The target was a PadR family transcriptional regulator from Nocardia.

Target sequence: MNDHGEYISDDGNERASSTPAQSNRTWNPLRARRERNIRRVAAVLLALPDDRHFGYELARRAGISSGAAYPILWRMRADTWLQEGWEEEPSDRPPRRYYWLTVSGQRELTALLRAT

Starting nanobody, numbered sequentially along the chain: EVQLVESGGGVVQPGGSLRLSCAASGFTFSDYAMYWYRQAAGIERELIASINTDGYTFYVDSVKGRFTISRDNSENTMYLQMNSLRAEDTGLYYCAKPEYPQGDIEFFLDFKYYWGQGTLVTVSS

Predicted complex (target, then binder):
Amino acid sequence: MNDHGEYISDDGNERASSTPAQSNRTWNPLRARRERNIRRVAAVLLALPDDRHFGYELARRAGISSGAAYPILWRMRADTWLQEGWEEEPSDRPPRRYYWLTVSGQRELTALLRAT
Amino acid sequence: EVQLVESGGGVVQPGGSLRLSCAASGFTFSDYAMYWYRQAAGIERELIASINTDGYTFYVDSVKGRFTISRDNSENTMYLQMNSLRAEDTGLYYCAKPEYPQGDIEFFLDFKYYWGQGTLVTVSS
């Protein structure tokens, strides 16, 4: 729950290998991975458009890491394509956050997946 | 030409209220989700609230329950009602319009907006 709406996880991280002279091209592969991950999350959501989803289950079904999934979910929430809620049932563990598609989210993600 | 003009900022005491407006022109306002950002000194701009064309809203935790975003499509105007203002709400408030159409992957990848000039809110304490 980042107060600034900012994701702080790094995909692929750190490893600061020396940057080749083709730094713009390495950015392109990173961009392609982000696009693939967005489309994978969208596909999981649209497969069950009326369901509520926990974030870790979304990441698992999409075949991506949690570090890659949560920024996508935050962005979809910030664009009002998702709503969020919390488990209501009392338990000895912290309640988990779940997500579901809004009408606009379903429409826009359908359009996004149709544009290959 | 896309234009966004914020207004309604000012100096208020803690616990006070302000209502910000964003007058929009140069695009079909009712077709776009709209966003409020703020920028405090020394900090990058942060999203605080959004409203889409279907009436769904989003608020970051720090303003939820105190701020209310709304829109009037007949006036091409978005509003931010800010209640129970605190010193940490001091900053420059911007409205924003997405640059790319929805359904385009670039909407997600680049996250670019058109911005207004901002309106200053100072919560004096």

All structures and binding outcomes described here were computed, not measured.

The first variant, T57A+F58V+L109I+F111E, was predicted to destabilize the complex severely. In the parent sequence, CDR2 residue F58 lay against target R77 and A78, while T57 was peripheral. In CDR3, L109 rested on target R31, R34 and E35, and F111 on target R75. The variant could not be placed reliably, so the damage could not be traced to one replacement.

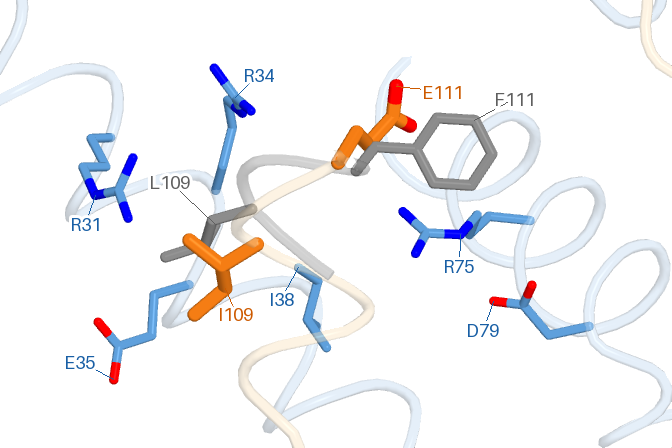
F111E and L109I are overlaid on the parent pose near target R31, R34 and R75, with old side chains gray, new ones orange and target residues blue. Here and below, any dashes link polar atoms that lie close in one sampled model; the text follows the consensus of the predictions, so the two can differ.

For T57Y+F58M+F108Y+L109W, predicted affinity was far lower, and no dependable binding mode emerged. CDR3 residue F108 had occupied a largely hydrophobic site formed by target I38, R75, M76 and W81. An added hydroxyl there, extra bulk at 57 or 109, or loss of the ring at 58 could each have contributed.

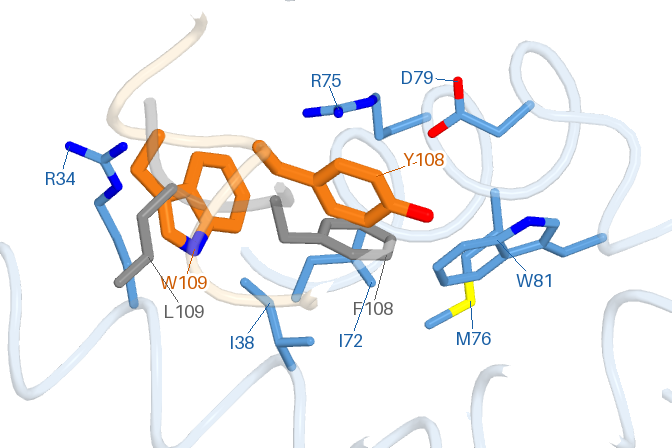
F108Y and L109W are overlaid on the parent pose near target R34, I38, M76 and W81.

Q102R, in CDR3, was predicted to boost binding. Glutamine had simply rested against target E108, whereas arginine also formed a salt bridge with it. The binder shifted, its Y113 gaining a hydrogen bond to target R75 as its F107 backbone lost one. The new attractions apparently outweighed any repulsion from nearby target R107, and Q102R entered the parent sequence.

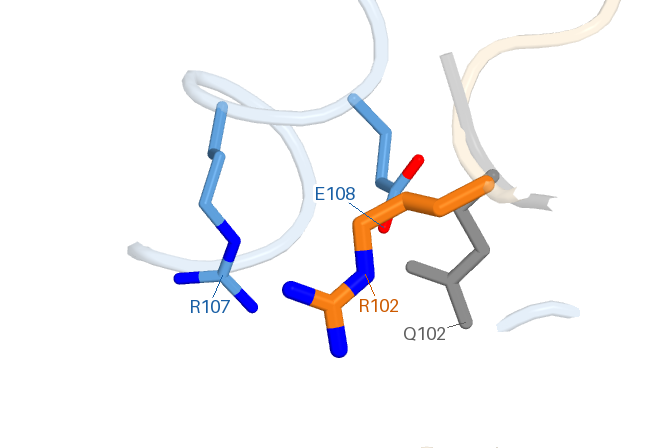
Q102R is shown beside target R107 and E108.

N52S+Y56F+R102Q+Y113L was much less likely to bind, by the model. In CDR2, the shorter serine lost the hydrogen bonds from N52 to target T80 and S104, and the ring at 56 left target Q83, W100 and T102. In CDR3, the salt bridge to target E108 and the Y113 hydrogen bond to target R75 disappeared. These polar losses probably added up, although none was tested alone here.

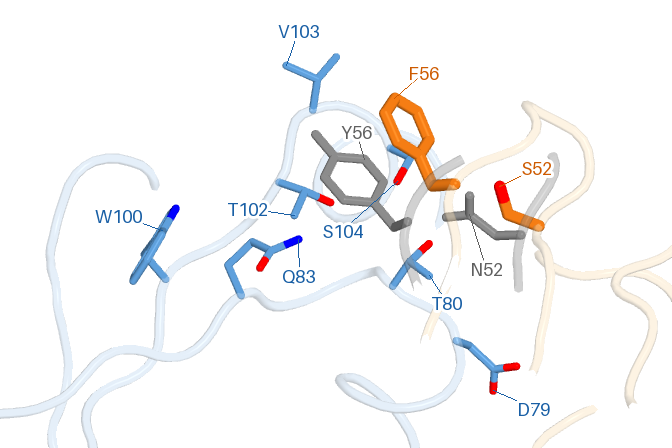
Y56F and N52S are shown with target T80, Q83, W100 and S104.

L109G was expected to hurt binding. Leucine had covered target helix residues R31, R34 and E35, whereas glycine only grazed R34 and R75, and the binder moved. Charged side chains have nonpolar stems, and covering these was plausibly the leucine's contribution.

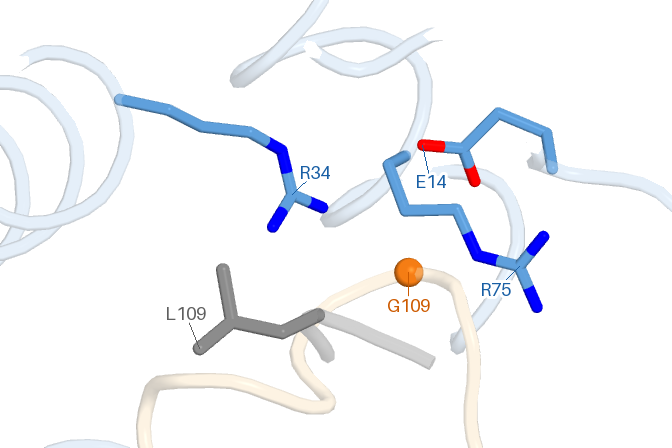
L109G is shown near target E14, R34 and R75.

With E106P, predicted affinity was lower. The CDR3 glutamate had formed a salt bridge with target R31, but proline found no lasting partner. Binder I105 also lost contact with target I38, suggesting that proline altered the loop as well as removing a polar interaction.

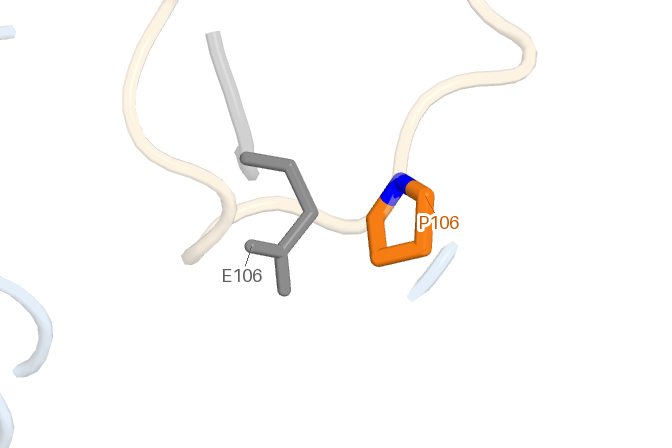
E106P is shown with no target residue close enough to be drawn.

F58I was predicted to diminish binding sharply. The phenylalanine had lain across target W74, R77 and A78, and with isoleucine the model found no convincing arrangement. Hydrophobicity alone seemed insufficient, perhaps because a branched side chain could not match a flat ring against this helix.

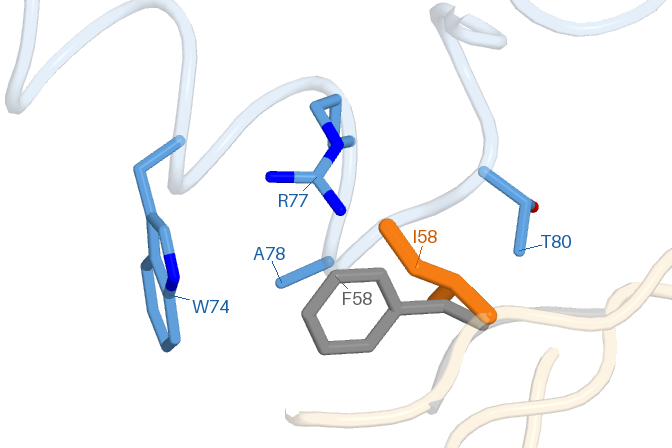
F58I is overlaid on the parent pose beside target W74, R77 and A78.

I105N was predicted to destabilize the complex greatly. This CDR3 isoleucine had nestled among target E35, I38 and L112, while asparagine merely brushed E35 in a shifted complex. A polar amide was presumably a poor partner for the two aliphatic target residues.

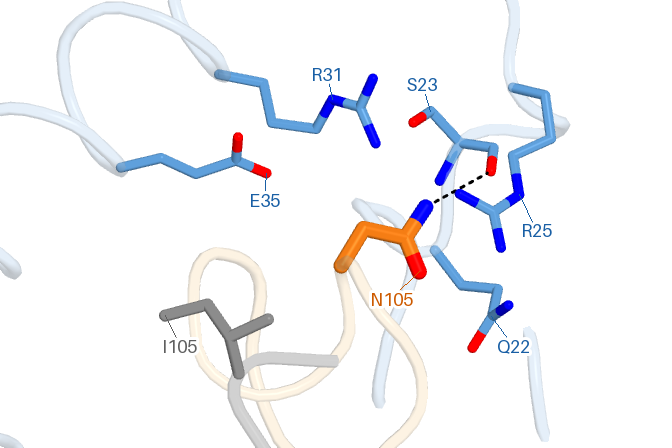
I105N is shown with target R25, R31 and E35.

F58E made the nanobody far less likely to bind, by the model. No reliable placement was found once the ring that had met target W74, R77 and A78 was gone. Glutamate could in principle have paired with R77, so the result suggested that aromatic packing mattered more here than complementary charge.

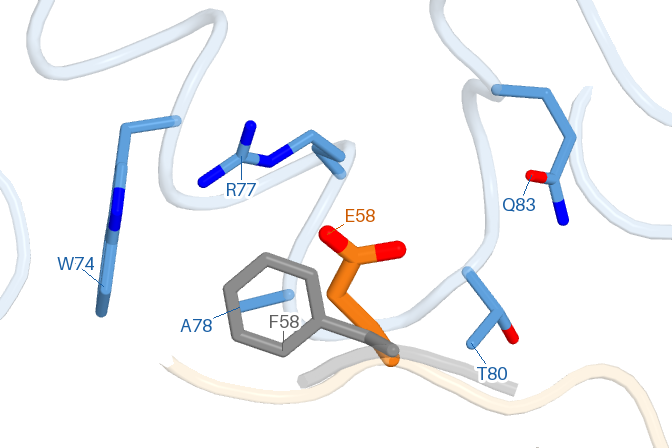
F58E is shown beside target W74, R77 and A78.

I105H lowered predicted affinity. Histidine kept contact with target L112, reached A115 and hydrogen-bonded to R39, but gave up the isoleucine's contacts with target E35 and I38. This partial compensation may explain why it cost less than asparagine did.

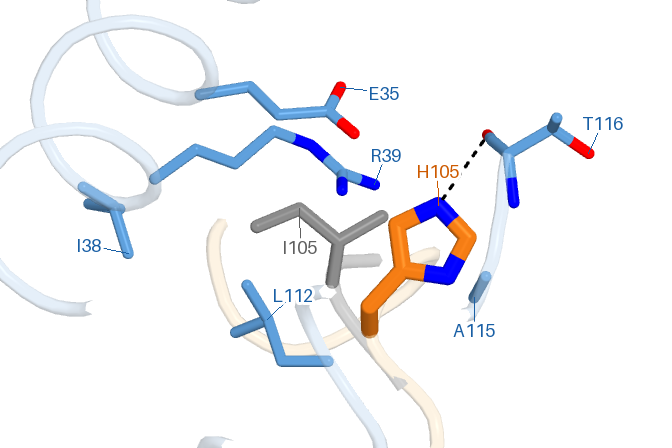
I105H is shown among target I38, R39, L112 and A115.

F111P was predicted to stabilize the complex. Both residues lay against target R75, so the direct contact did not explain the gain. In the shifted complex, the backbones of binder F107 and F108 gained hydrogen bonds to R75, although Y113 lost its own and binder D54 lost a salt bridge to target R107. Proline may have held CDR3 in a favorable shape, and it was carried forward.

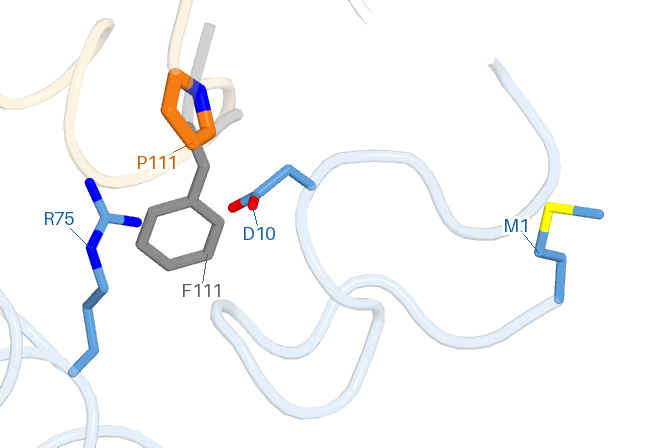
F111P is shown with target M1, D10 and R75.

Y56F+R102S+F108L+P111F was expected to hurt binding badly. Leucine at 108 lost the phenylalanine's contacts with target I72 and M76 and its backbone hydrogen bond to R75. The ring at 56 again left target Q83, W100 and T102. A hydrogen bond from S102 to target E108 and contacts from F111 to target Y7 and I8 evidently did not compensate, though no single cause was isolated.

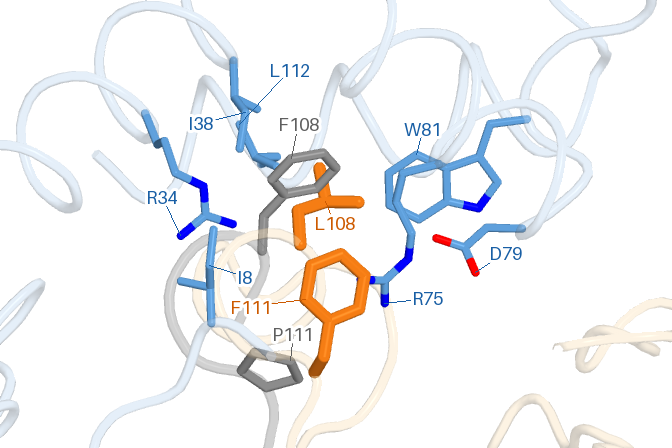
F108L and P111F are shown with target I8, I38, R75 and W81.

For D31S+A33I+Y56W+E106Q, predicted affinity was higher. In CDR1, I33 reached target D79, which alanine had not, while position 31 stayed off the interface. The larger W56 ring spanned target T80 as well as Q83, W100 and T102. Q106 held target R31 through a hydrogen bond instead of a salt bridge. Broader packing was a plausible cause, but the effects could not be separated, and all four replacements joined the parent sequence.

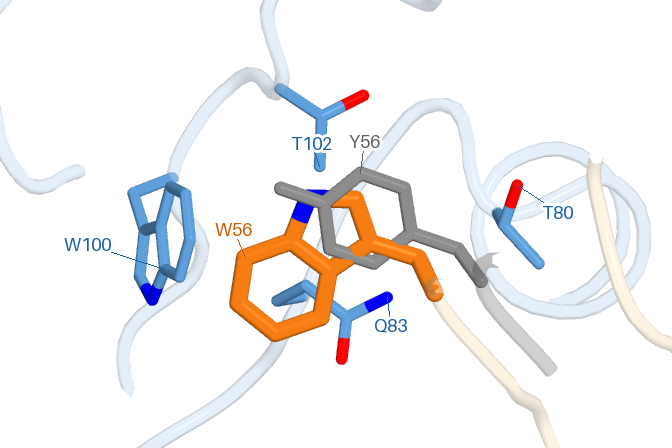
Y56W is shown against target T80, Q83, W100 and T102.

I33T+R102Y+I105L+K112S was predicted to diminish binding. Threonine only skimmed target D79, where I33 had packed, and leucine at 105 retained target E35, I38 and L112 but lost R39. Binder R102 and K112 had made only marginal contacts in this parent sequence, which tentatively pointed to looser packing at 33 and 105.

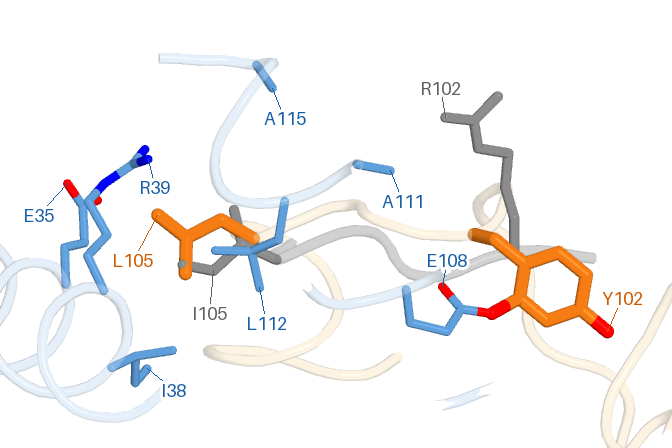
I105L and R102Y are shown with target I38, R39, E108 and L112.

I105A+L109Q+P111G+Y113F was less likely to bind, by the model. None of the four new CDR3 residues held a persistent contact, whereas I105 and L109 had gripped the target helix around E35 and I38, and P111 had met target R75. Binder F108 also let go of R75. Lost hydrophobic surface and added flexibility may together have displaced the loop.

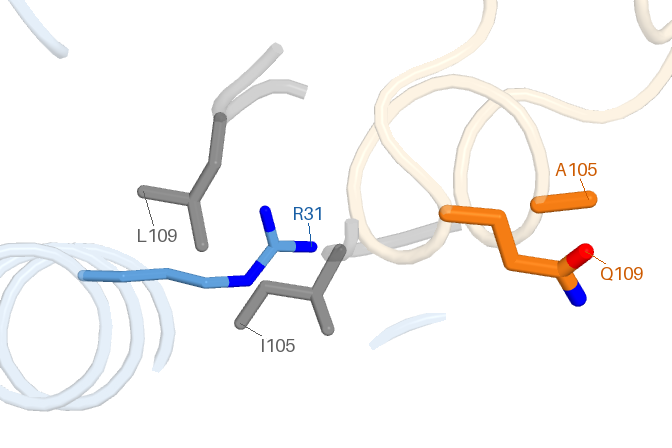
L109Q and I105A are shown near target R31.

The best design overall carried D31S+A33I+Y56W+Q102R+E106Q+F111P, and its predicted affinity was far higher than that of the starting nanobody.

Final sequence: EVQLVESGGGVVQPGGSLRLSCAASGFTFSSYIMYWYRQAAGIERELIASINTDGWTFYVDSVKGRFTISRDNSENTMYLQMNSLRAEDTGLYYCAKPEYPRGDIQFFLDPKYYWGQGTLVTVSS

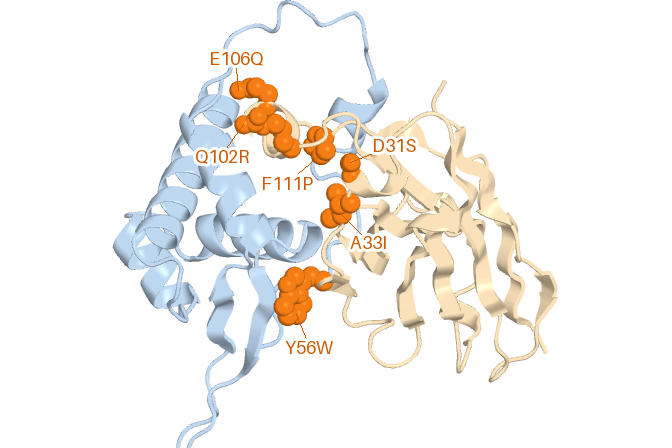
The whole final complex is shown with the target pale blue, the binder pale orange and side chains that differ from the start as orange spheres.

Against this target, the predictions favored a CDR3 that laid hydrophobic side chains on the helices: I105 against target I38 and L112, F108 against target I38, R75, M76 and W81, and L109 across target R31, R34 and E35. They also favored proline at 111, accompanied by backbone hydrogen bonding to target R75, and a polar residue at 106 able to engage target R31. Arginine at 102 helped when introduced, although its salt bridge to target E108 did not persist.

Outside CDR3, the preferred design placed phenylalanine at 58 against target W74, R77 and A78, and hydrogen-bonded through Y35, S50 and N52 to target A78, D79 and T80. A broad aromatic at 56, near target W100, and isoleucine at 33 were supported only in combination. The predictions argued most directly against removing the ring at 58, placing polar residues at 105, trimming 109 to glycine or introducing proline at 106.